# Shaping a nanobody against an AlpA family regulator

The target is an AlpA family phage regulatory protein from an unclassified Brevundimonas, possibly a single domain of it. Its binding site is made largely of helices and the loops beside them, with a mix of hydrophobic, polar and charged side chains.

Target sequence: MVRLPLNGSHTVTTHNNDDAALREFDTLPDAAFVRIGTVARLYSATPASVWRWVKRDGFPQPRKLGPQVTAWNVGEVRRHLTQLQAAG

Starting nanobody: QVQLQESGGGLVQAGGSLRLSCAASGSSERFYAMGWYRQAPGKQREFVAISLSGIIDYAGSVKGRFTISRDNAKNTVYLQMNSLEPEDTAVYYCNVRNLYGEYWGQGTQVTVSA

Predicted starting complex, target first:
């Protein structure tokens, strides 16, 4: 009956519908761009992690679209996530 | 339905070690991301470690002391925690993601006494 305490409680959810970041991303065309916050959420990591990974071969590279505007091409991110899923 | 089972938490003295496990079950596909977050009393949840099919990263505060690994055949991620300090005291949450969703464990308590 009594569950062990979980400060800031999170319950395991089985609903795929609860992943708003993935759903929003799935609606974007390959030509669109997303910023660091969205990219980090898609990789279940932090912006710091993403910036470190950008320095590795094979990680999607950001584009500078204007002053203070750095973003990732959706198609390139989508391809990389699909590769990661397949590699298991 | 994806379910996550965390284990391996507990009470340990400073300098000690613990190994956390998180097994994902259900009929879901593979996960491209498996990792760990933690939340100490009165603080916000913070990133600890992530494994992206061979790409690994750690929070600076645990680098060199904690090691993440995974067994894809068992859909299981591990966190080996060595040289534990009282500041590592927190509830540790497993986090996994695939193309279909993001899932969180219920958390396991780790308490490090001085």
């Amino acid at each position: 009956m009594v569950r062990l305490p979980l400060n800031g409680s999170h319950t395991v959810t089985t609903h795929n519908n609860d992943d708003a970041a993935l759903r929003e991303f799935d609606t974007l065309p390959d030509a669109a761009f997303v910023r660091i916050g969205t990219v980090a959420r898609l990789y279940s990591a932090t912006p710091a992690s993403v910036w470190r990974w950008v320095k590795r071969d094979g990680f999607p590279q950001p584009r500078k679209l204007g002053p203070q505007v750095t973003a990732w091409n959706v198609g390139e991110v989508r391809r990389h996530l699909t590769q990661l899923q397949a590699a298991g | 339905q994806v379910q996550l089972q965390e284990s391996g938490g507990g009470l340990v003295q400073a300098g000690g070690s613990l190994r956390l496990s998180c097994a994902a079950s259900g009929s879901s596909e593979r996960f491209y991301a498996m990792g760990w977050y933690r939340q100490a009393p009165g603080k916000q949840r913070e990133f600890v470690a992530i494994s992206l099919s061979g790409i690994i990263d750690y929070a600076g505060s645990v680098k060199g002391r904690f090691t993440i690994s995974r067994d894809n055949a068992k859909n299981t991620v591990y966190l080996q925690m060595n040289s534990l300090e009282p500041e590592d005291t927190a509830v540790y949450y497993c986090n996994v993601r695939n193309l279909y969703g993001e899932y969180w464990g219920q958390g396991t308590q780790v308490t490090v006494s001085a």

Every structure and outcome here is computed, and none has been tested in the laboratory. Residues are numbered sequentially along each chain, not by an antibody scheme. Each round swaps one or two binder residues in the working design, meaning the best so far, and is judged against it.

## The contacts around target Leu42

Round 1. In the binder's CDR1 loop, Tyr32 hydrogen-bonds to the backbone of target Leu42 and rests against Leu81, Leu84 and Gln85. What happens if we change tyrosine 32 to leucine?

Result: Predicted binding is much weaker, and no reliable pose emerges. Leucine is hydrophobic too, but it probably cannot replace a ring that covers this patch while its hydroxyl reaches the backbone.

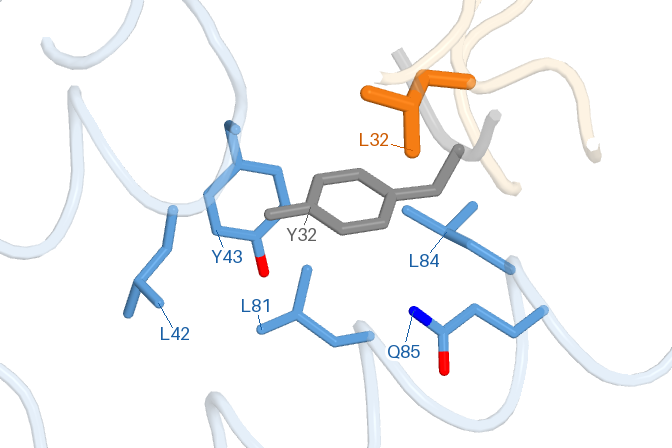
Tyrosine 32 to leucine near Leu42, Leu81, Leu84 and Gln85, with the old side chain gray, the new one orange and target residues blue. Dashes in these pictures mark polar contacts in a single prediction; the text follows the consensus of the predictions, so the two can differ.

Round 2. Arg97 in CDR3 forms a salt bridge with target Asp19, lies against Leu42, and hydrogen-bonds to Ser44 and the Arg41 backbone. How does arginine 97 to tyrosine fare?

Result: The variant is a far poorer predicted binder, with no dependable placement. A rigid, neutral ring cannot make the salt bridge and is unlikely to reach the same scattered partners.

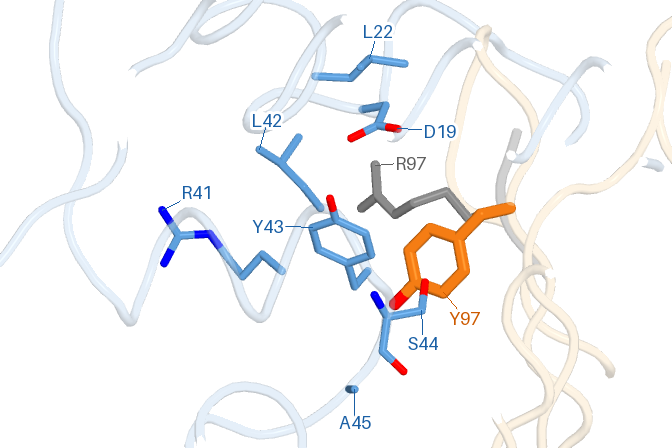
Arginine 97 to tyrosine, overlaid on the earlier pose, near target Asp19, Arg41, Leu42 and Ser44.

Round 3. Nearby in CDR3, Tyr100 only grazes target Leu22 and Gln85. What if arginine 97 to tyrosine comes together with tyrosine 100 to valine?

Result: The pair is predicted to bind much worse, and its position is uncertain. The swap at 97 does that alone, so we learn little about valine.

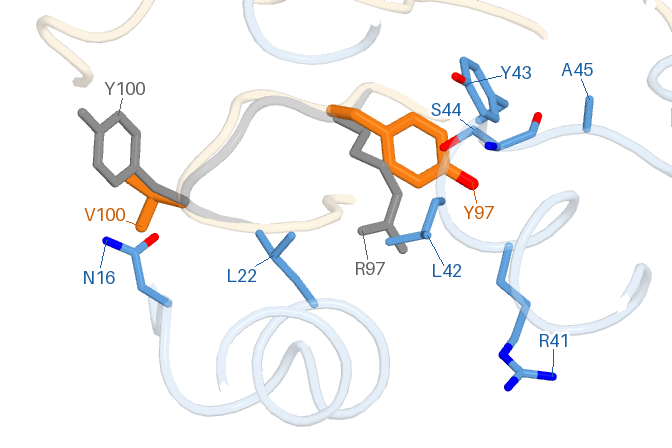
Arginine 97 to tyrosine and tyrosine 100 to valine, overlaid on the earlier pose, near target Asn16, Leu22, Leu42 and Ser44.

## Across CDR2 and CDR3

Round 4. Ile50 in CDR2 sits against target Ser44 and Trp53. What does isoleucine 50 to arginine do?

Result: The modelled interaction gets far weaker, and the complex cannot be placed with confidence. A long, charged side chain probably fits badly where a compact hydrophobic one meets the tryptophan.

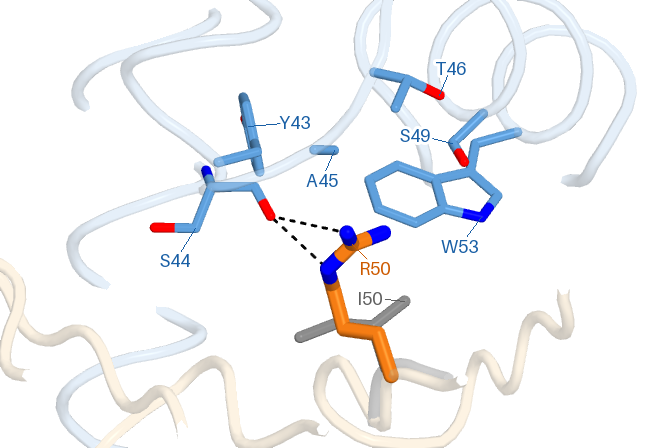
Isoleucine 50 to arginine near target Ser44, Thr46, Ser49 and Trp53.

Round 5. We return to binder Tyr100 and its faint contact with target Leu22 and Gln85. What comes of tyrosine 100 to threonine?

Result: This variant is predicted to bind better and becomes the working design. Thr100 just brushes Leu22, while binder Arg30 gains contact with target Gln85. Shedding an underused ring may let the loops settle, though these small contact changes do not fully explain the gain.

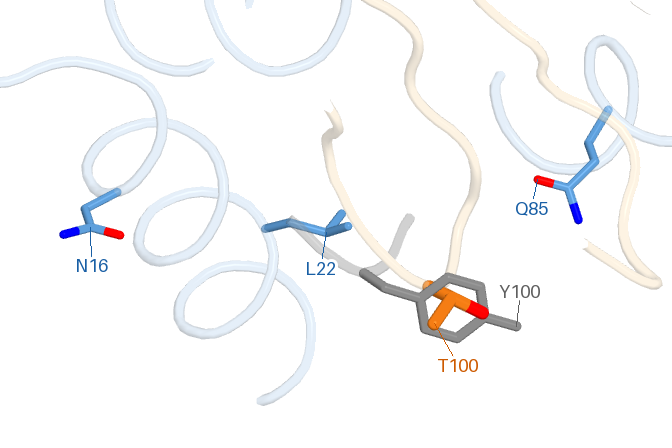
Tyrosine 100 to threonine near target Asn16, Leu22 and Gln85.

Round 6. Ser53 in CDR2 hydrogen-bonds to the backbone of target Leu84. How does the interface respond to serine 53 to leucine?

Result: The design is far inferior by the score and has no trustworthy pose. A branched, nonpolar group may sit poorly against the exposed backbone at the end of this target helix.

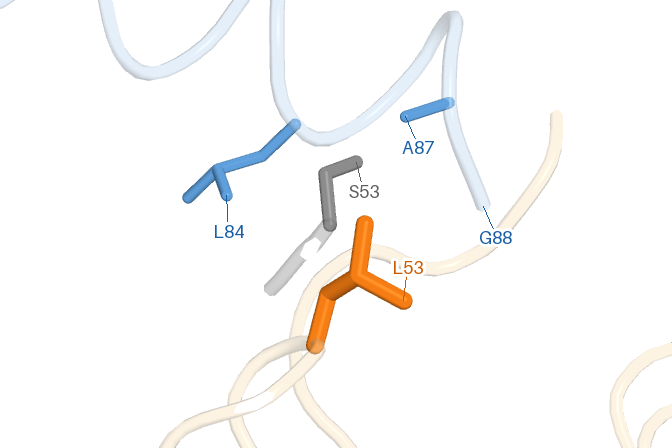
Serine 53 to leucine near target Leu84, Ala87 and Gly88.

Round 7. Leu52 in CDR2 touches target Tyr43 and Trp53. Leu99 in CDR3 touches target Leu81 and Gln85, and its backbone hydrogen-bonds to Gln85. What follows from leucine 52 to phenylalanine plus leucine 99 to aspartate?

Result: Predicted binding is far weaker, with no settled arrangement. Extra bulk at 52 or a charge beside target Leu81 could be responsible, and this round cannot separate them.

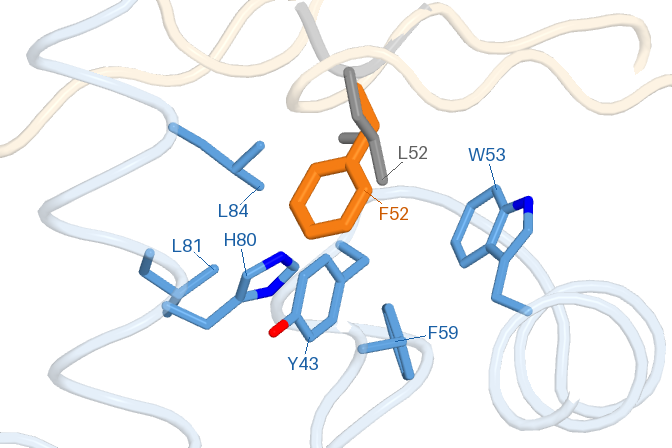
Leucine 52 to phenylalanine, overlaid on the earlier pose, near target Tyr43, Trp53, Phe59 and Leu84.

## The face around target Leu42, Tyr43 and Leu81

Round 8. In the current working design, binder Arg97 forms its salt bridge with target Asp18 and still leans on Leu42. What about arginine 97 to serine?

Result: The modelled interaction gets weaker. Ser97 hydrogen-bonds to target Ser44, but the salt bridge and Leu42 contact disappear and the binder shifts. Serine and tyrosine both lack arginine's charge and flexible reach, which suggests that those properties matter here.

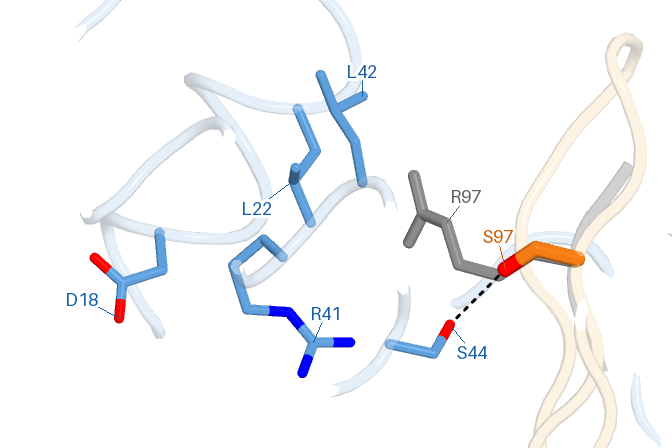
Arginine 97 to serine near target Asp18, Leu42 and Ser44.

Round 9. Binder Leu99 lies on target Leu81 and Gln85, with its backbone bonded to the glutamine. Where does leucine 99 to histidine lead?

Result: It gives a much poorer predicted binder whose pose is unresolved. A flat, polar ring is probably a poor substitute for leucine against target Leu81.

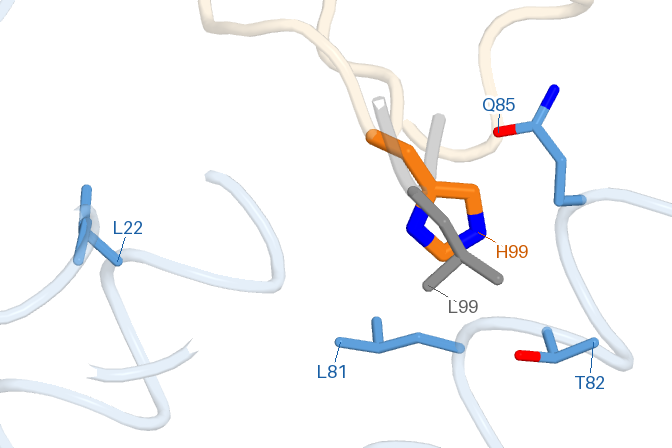
Leucine 99 to histidine near target Leu22, Leu81, Thr82 and Gln85.

Round 10. Binder Leu52 nestles against the rings of target Tyr43 and Trp53. What does leucine 52 to phenylalanine do by itself?

Result: The variant is predicted to bind far worse, without a credible pose. Aromatic neighbours do not guarantee room for another ring, and this space seems sized for leucine. The swap could account for round 7, leaving the effect of aspartate at 99 unknown.

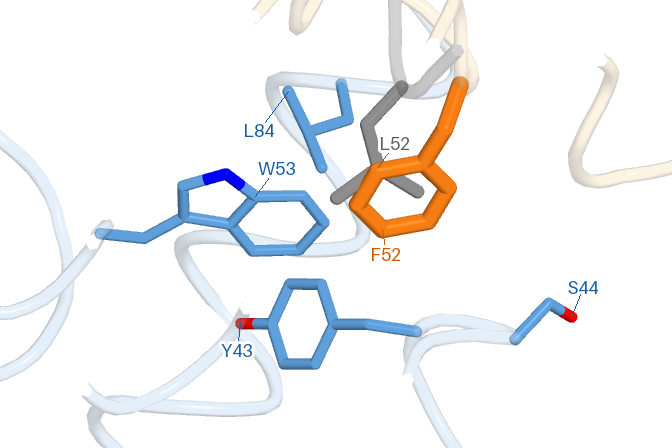
Leucine 52 to phenylalanine near target Tyr43, Trp53 and Leu84.

Round 11. Binder Tyr32 bonds to the target's Leu42 backbone and contacts Leu42, Leu81, Leu84 and Gln85, while binder Thr100 skims target Leu22. How do tyrosine 32 to leucine and threonine 100 to phenylalanine work together?

Result: Predicted binding is much weaker, and no clear pose appears. Losing Tyr32 is the likely cause, given round 1, so phenylalanine at 100 cannot be judged separately.

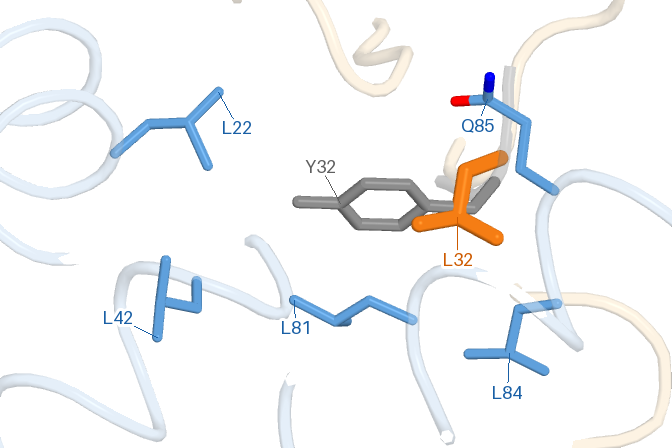
Tyrosine 32 to leucine, overlaid on the earlier pose, near target Leu42, Leu81, Leu84 and Gln85.

## CDR2 beside the target helices

Round 12. Binder Ser53 still has its hydrogen bond to the target's Leu84 backbone. What happens with serine 53 to lysine?

Result: Predicted binding is about the same, and the working design keeps serine. Lys53 gives up the bond and rests on target Ala87. So neither the bond nor small size appears essential. Unlike leucine, lysine may be able to bend aside and put its polar tip in water.

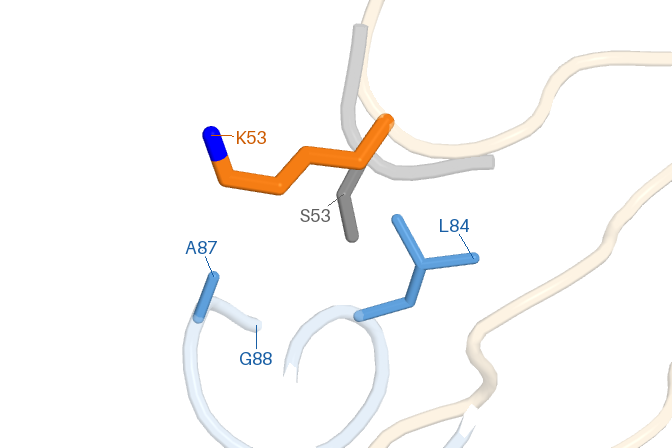
Serine 53 to lysine near target Leu84, Ala87 and Gly88.

Round 13. Ile55 in CDR2 contacts target Trp53. What difference does isoleucine 55 to leucine make?

Result: The modelled interaction gets stronger, and the swap is carried forward. Leu55 reaches target Arg56 and Phe59 as well as Trp53. Binder Leu52 gains contact with target Leu84, while binder Arg30 loses its contact with Gln85. Moving the branch one carbon outward probably lets the same atoms fill this partly aromatic surface better.

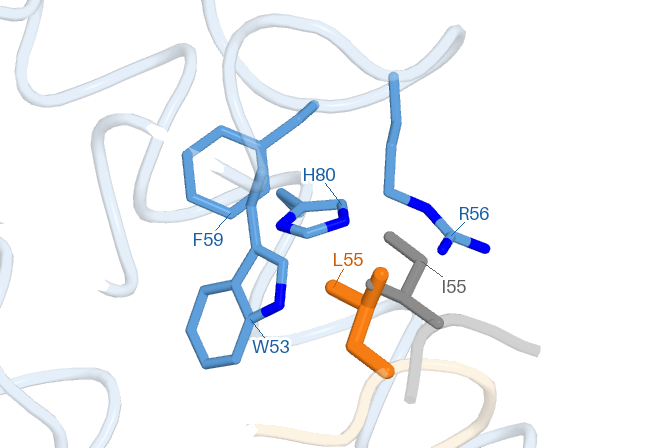
Isoleucine 55 to leucine near target Trp53, Arg56 and Phe59.

Round 14. Binder Ser53 now hydrogen-bonds to the backbones of both target Leu84 and Gly88. How does serine 53 to tyrosine compare?

Result: It is inferior by the score. Tyr53 lies against target Ala87 and Gly88 but makes neither bond. Alongside leucine and lysine, this suggests that the spot tolerates a flexible polar chain more readily than hydrophobic bulk.

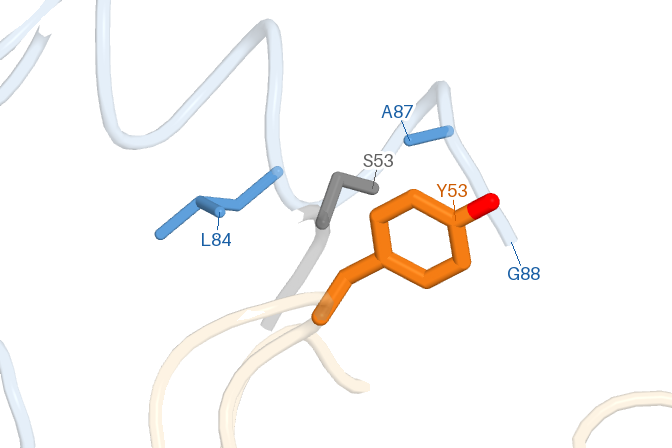
Serine 53 to tyrosine near target Leu84, Ala87 and Gly88.

## CDR3 at target Gln85

Round 15. Binder Leu99 now touches target Leu81, Thr82 and Gln85, keeping its backbone bond to Gln85. What is the effect of leucine 99 to isoleucine?

Result: The design is predicted to bind worse. Ile99 still touches Gln85 but loses the hydrogen bond and the other contacts. Branching next to the backbone probably shortens its reach and disturbs the loop.

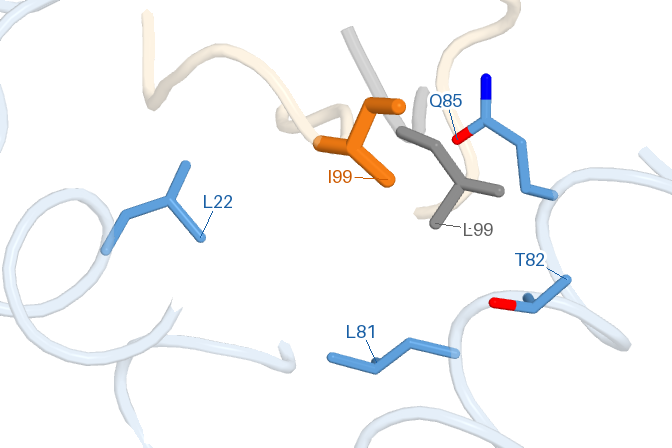
Leucine 99 to isoleucine near target Leu81, Thr82 and Gln85.

Round 16. Binder Asn98 makes only glancing contact with target Gln85, next to Leu99 with its packing and backbone bond. What if we combine asparagine 98 to aspartate with leucine 99 to phenylalanine?

Result: The combination is a far poorer predicted binder. Asp98 grazes target Leu22 and Gln85. Phe99 keeps leucine's packing partners but loses the backbone bond, and binder Glu29 now bonds to Gln85. The ring may displace the loop or the new charge may be unwelcome, but neither swap is isolated.

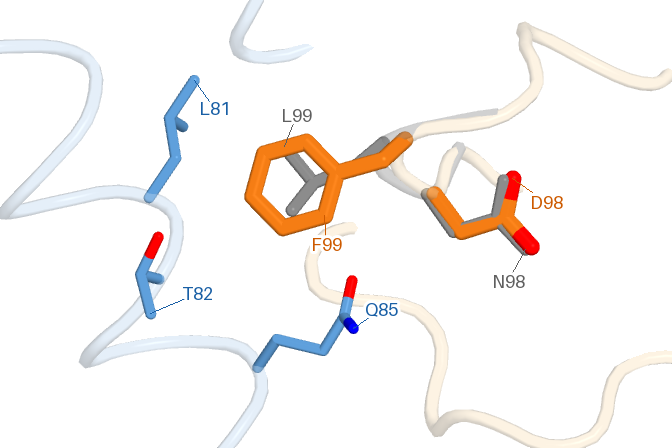
Leucine 99 to phenylalanine and asparagine 98 to aspartate, with the old binder overlaid on the new pose, near target Leu81, Thr82 and Gln85.

## CDR2 at target Arg52 and Trp53

Round 17. Asp57 in CDR2 forms a salt bridge with target Arg52, hydrogen-bonds to Ser49, and lies against Ser49 and Trp53. What does aspartate 57 to lysine bring?

Result: Predicted binding is far weaker, and the binder finds no convincing position. Reversing the charge likely turns attraction to target Arg52 into repulsion.

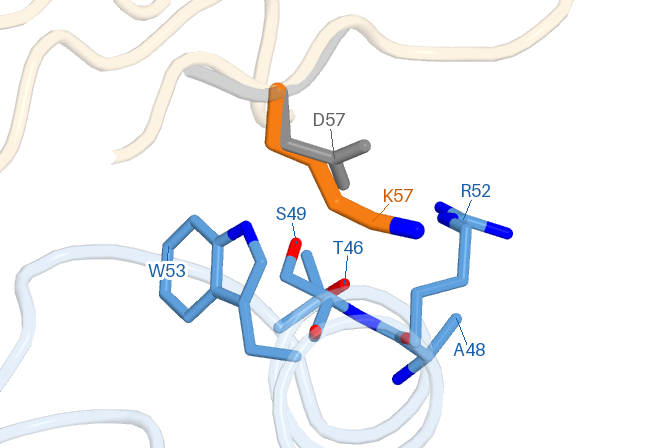
Aspartate 57 to lysine, overlaid on the earlier pose, near target Ser49, Arg52 and Trp53.

Round 18. Flanking that aspartate, binder Ile56 lightly touches target Trp53, and binder Tyr58 lightly touches target Arg52. How do isoleucine 56 to leucine and tyrosine 58 to valine fare together?

Result: The pair is superior by the score, and both swaps join the working design. The Leu56 backbone hydrogen-bonds to target Trp53, Val58 remains marginal to Arg52, and binder Ser53 loses its bond to target Leu84. A small adjustment of CDR2 may be responsible, but neither swap can be credited alone.

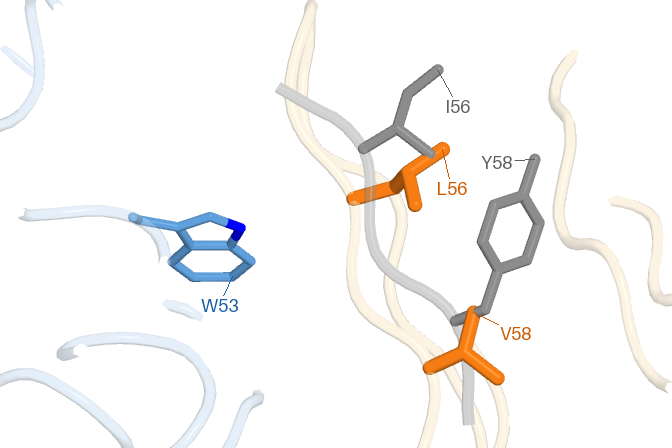
Isoleucine 56 to leucine and tyrosine 58 to valine, with target Trp53 shown.

## What this target wants from a binder

The best design overall comes from round 18 and carries Leu55, Leu56, Val58 and Thr100. It is predicted to bind far better than the starting nanobody, and its interface is modelled with confidence.

Final sequence: QVQLQESGGGLVQAGGSLRLSCAASGSSERFYAMGWYRQAPGKQREFVAISLSGLLDVAGSVKGRFTISRDNAKNTVYLQMNSLEPEDTAVYYCNVRNLTGEYWGQGTQVTVSA

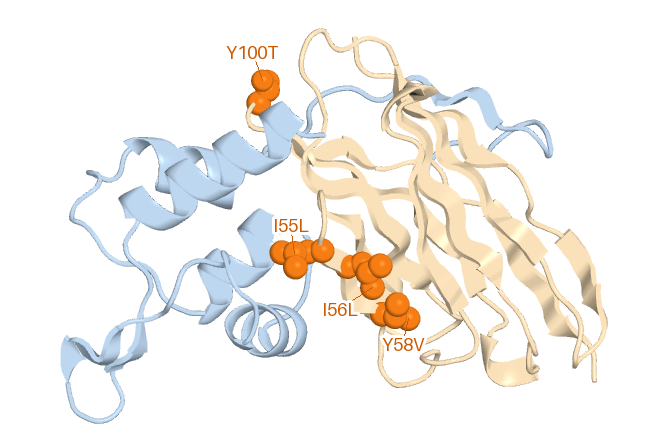
The whole final complex, with the target pale blue, the binder pale orange and the side chains that differ from the start as orange spheres.

In this model the binder's N-terminal framework also pairs, backbone to backbone, with the target strand around His10 to Thr14. No round tests those contacts.

The predictions favor keeping three binder residues with specific polar partners. Tyr32 bonds to the target's Leu42 backbone while covering Leu81 and Leu84. Arg97 reaches a target aspartate, and Asp57 pairs with target Arg52.

They also favor aliphatic side chains of the right shape: Ile50, Leu52 and Leu55 around target Trp53, and Leu99 against target Leu81, with its backbone bonded to Gln85. Even leucine and isoleucine are not interchangeable at 55 or 99. At the margins, threonine is preferred to tyrosine at 100, Leu56 and Val58 are supported as a pair, and serine or lysine serves at 53.

The predictions argue against removing the ring at 32 or the charge at 97, placing a positive charge at 50 or 57, putting a ring at 52 or 99, and adding hydrophobic bulk at 53.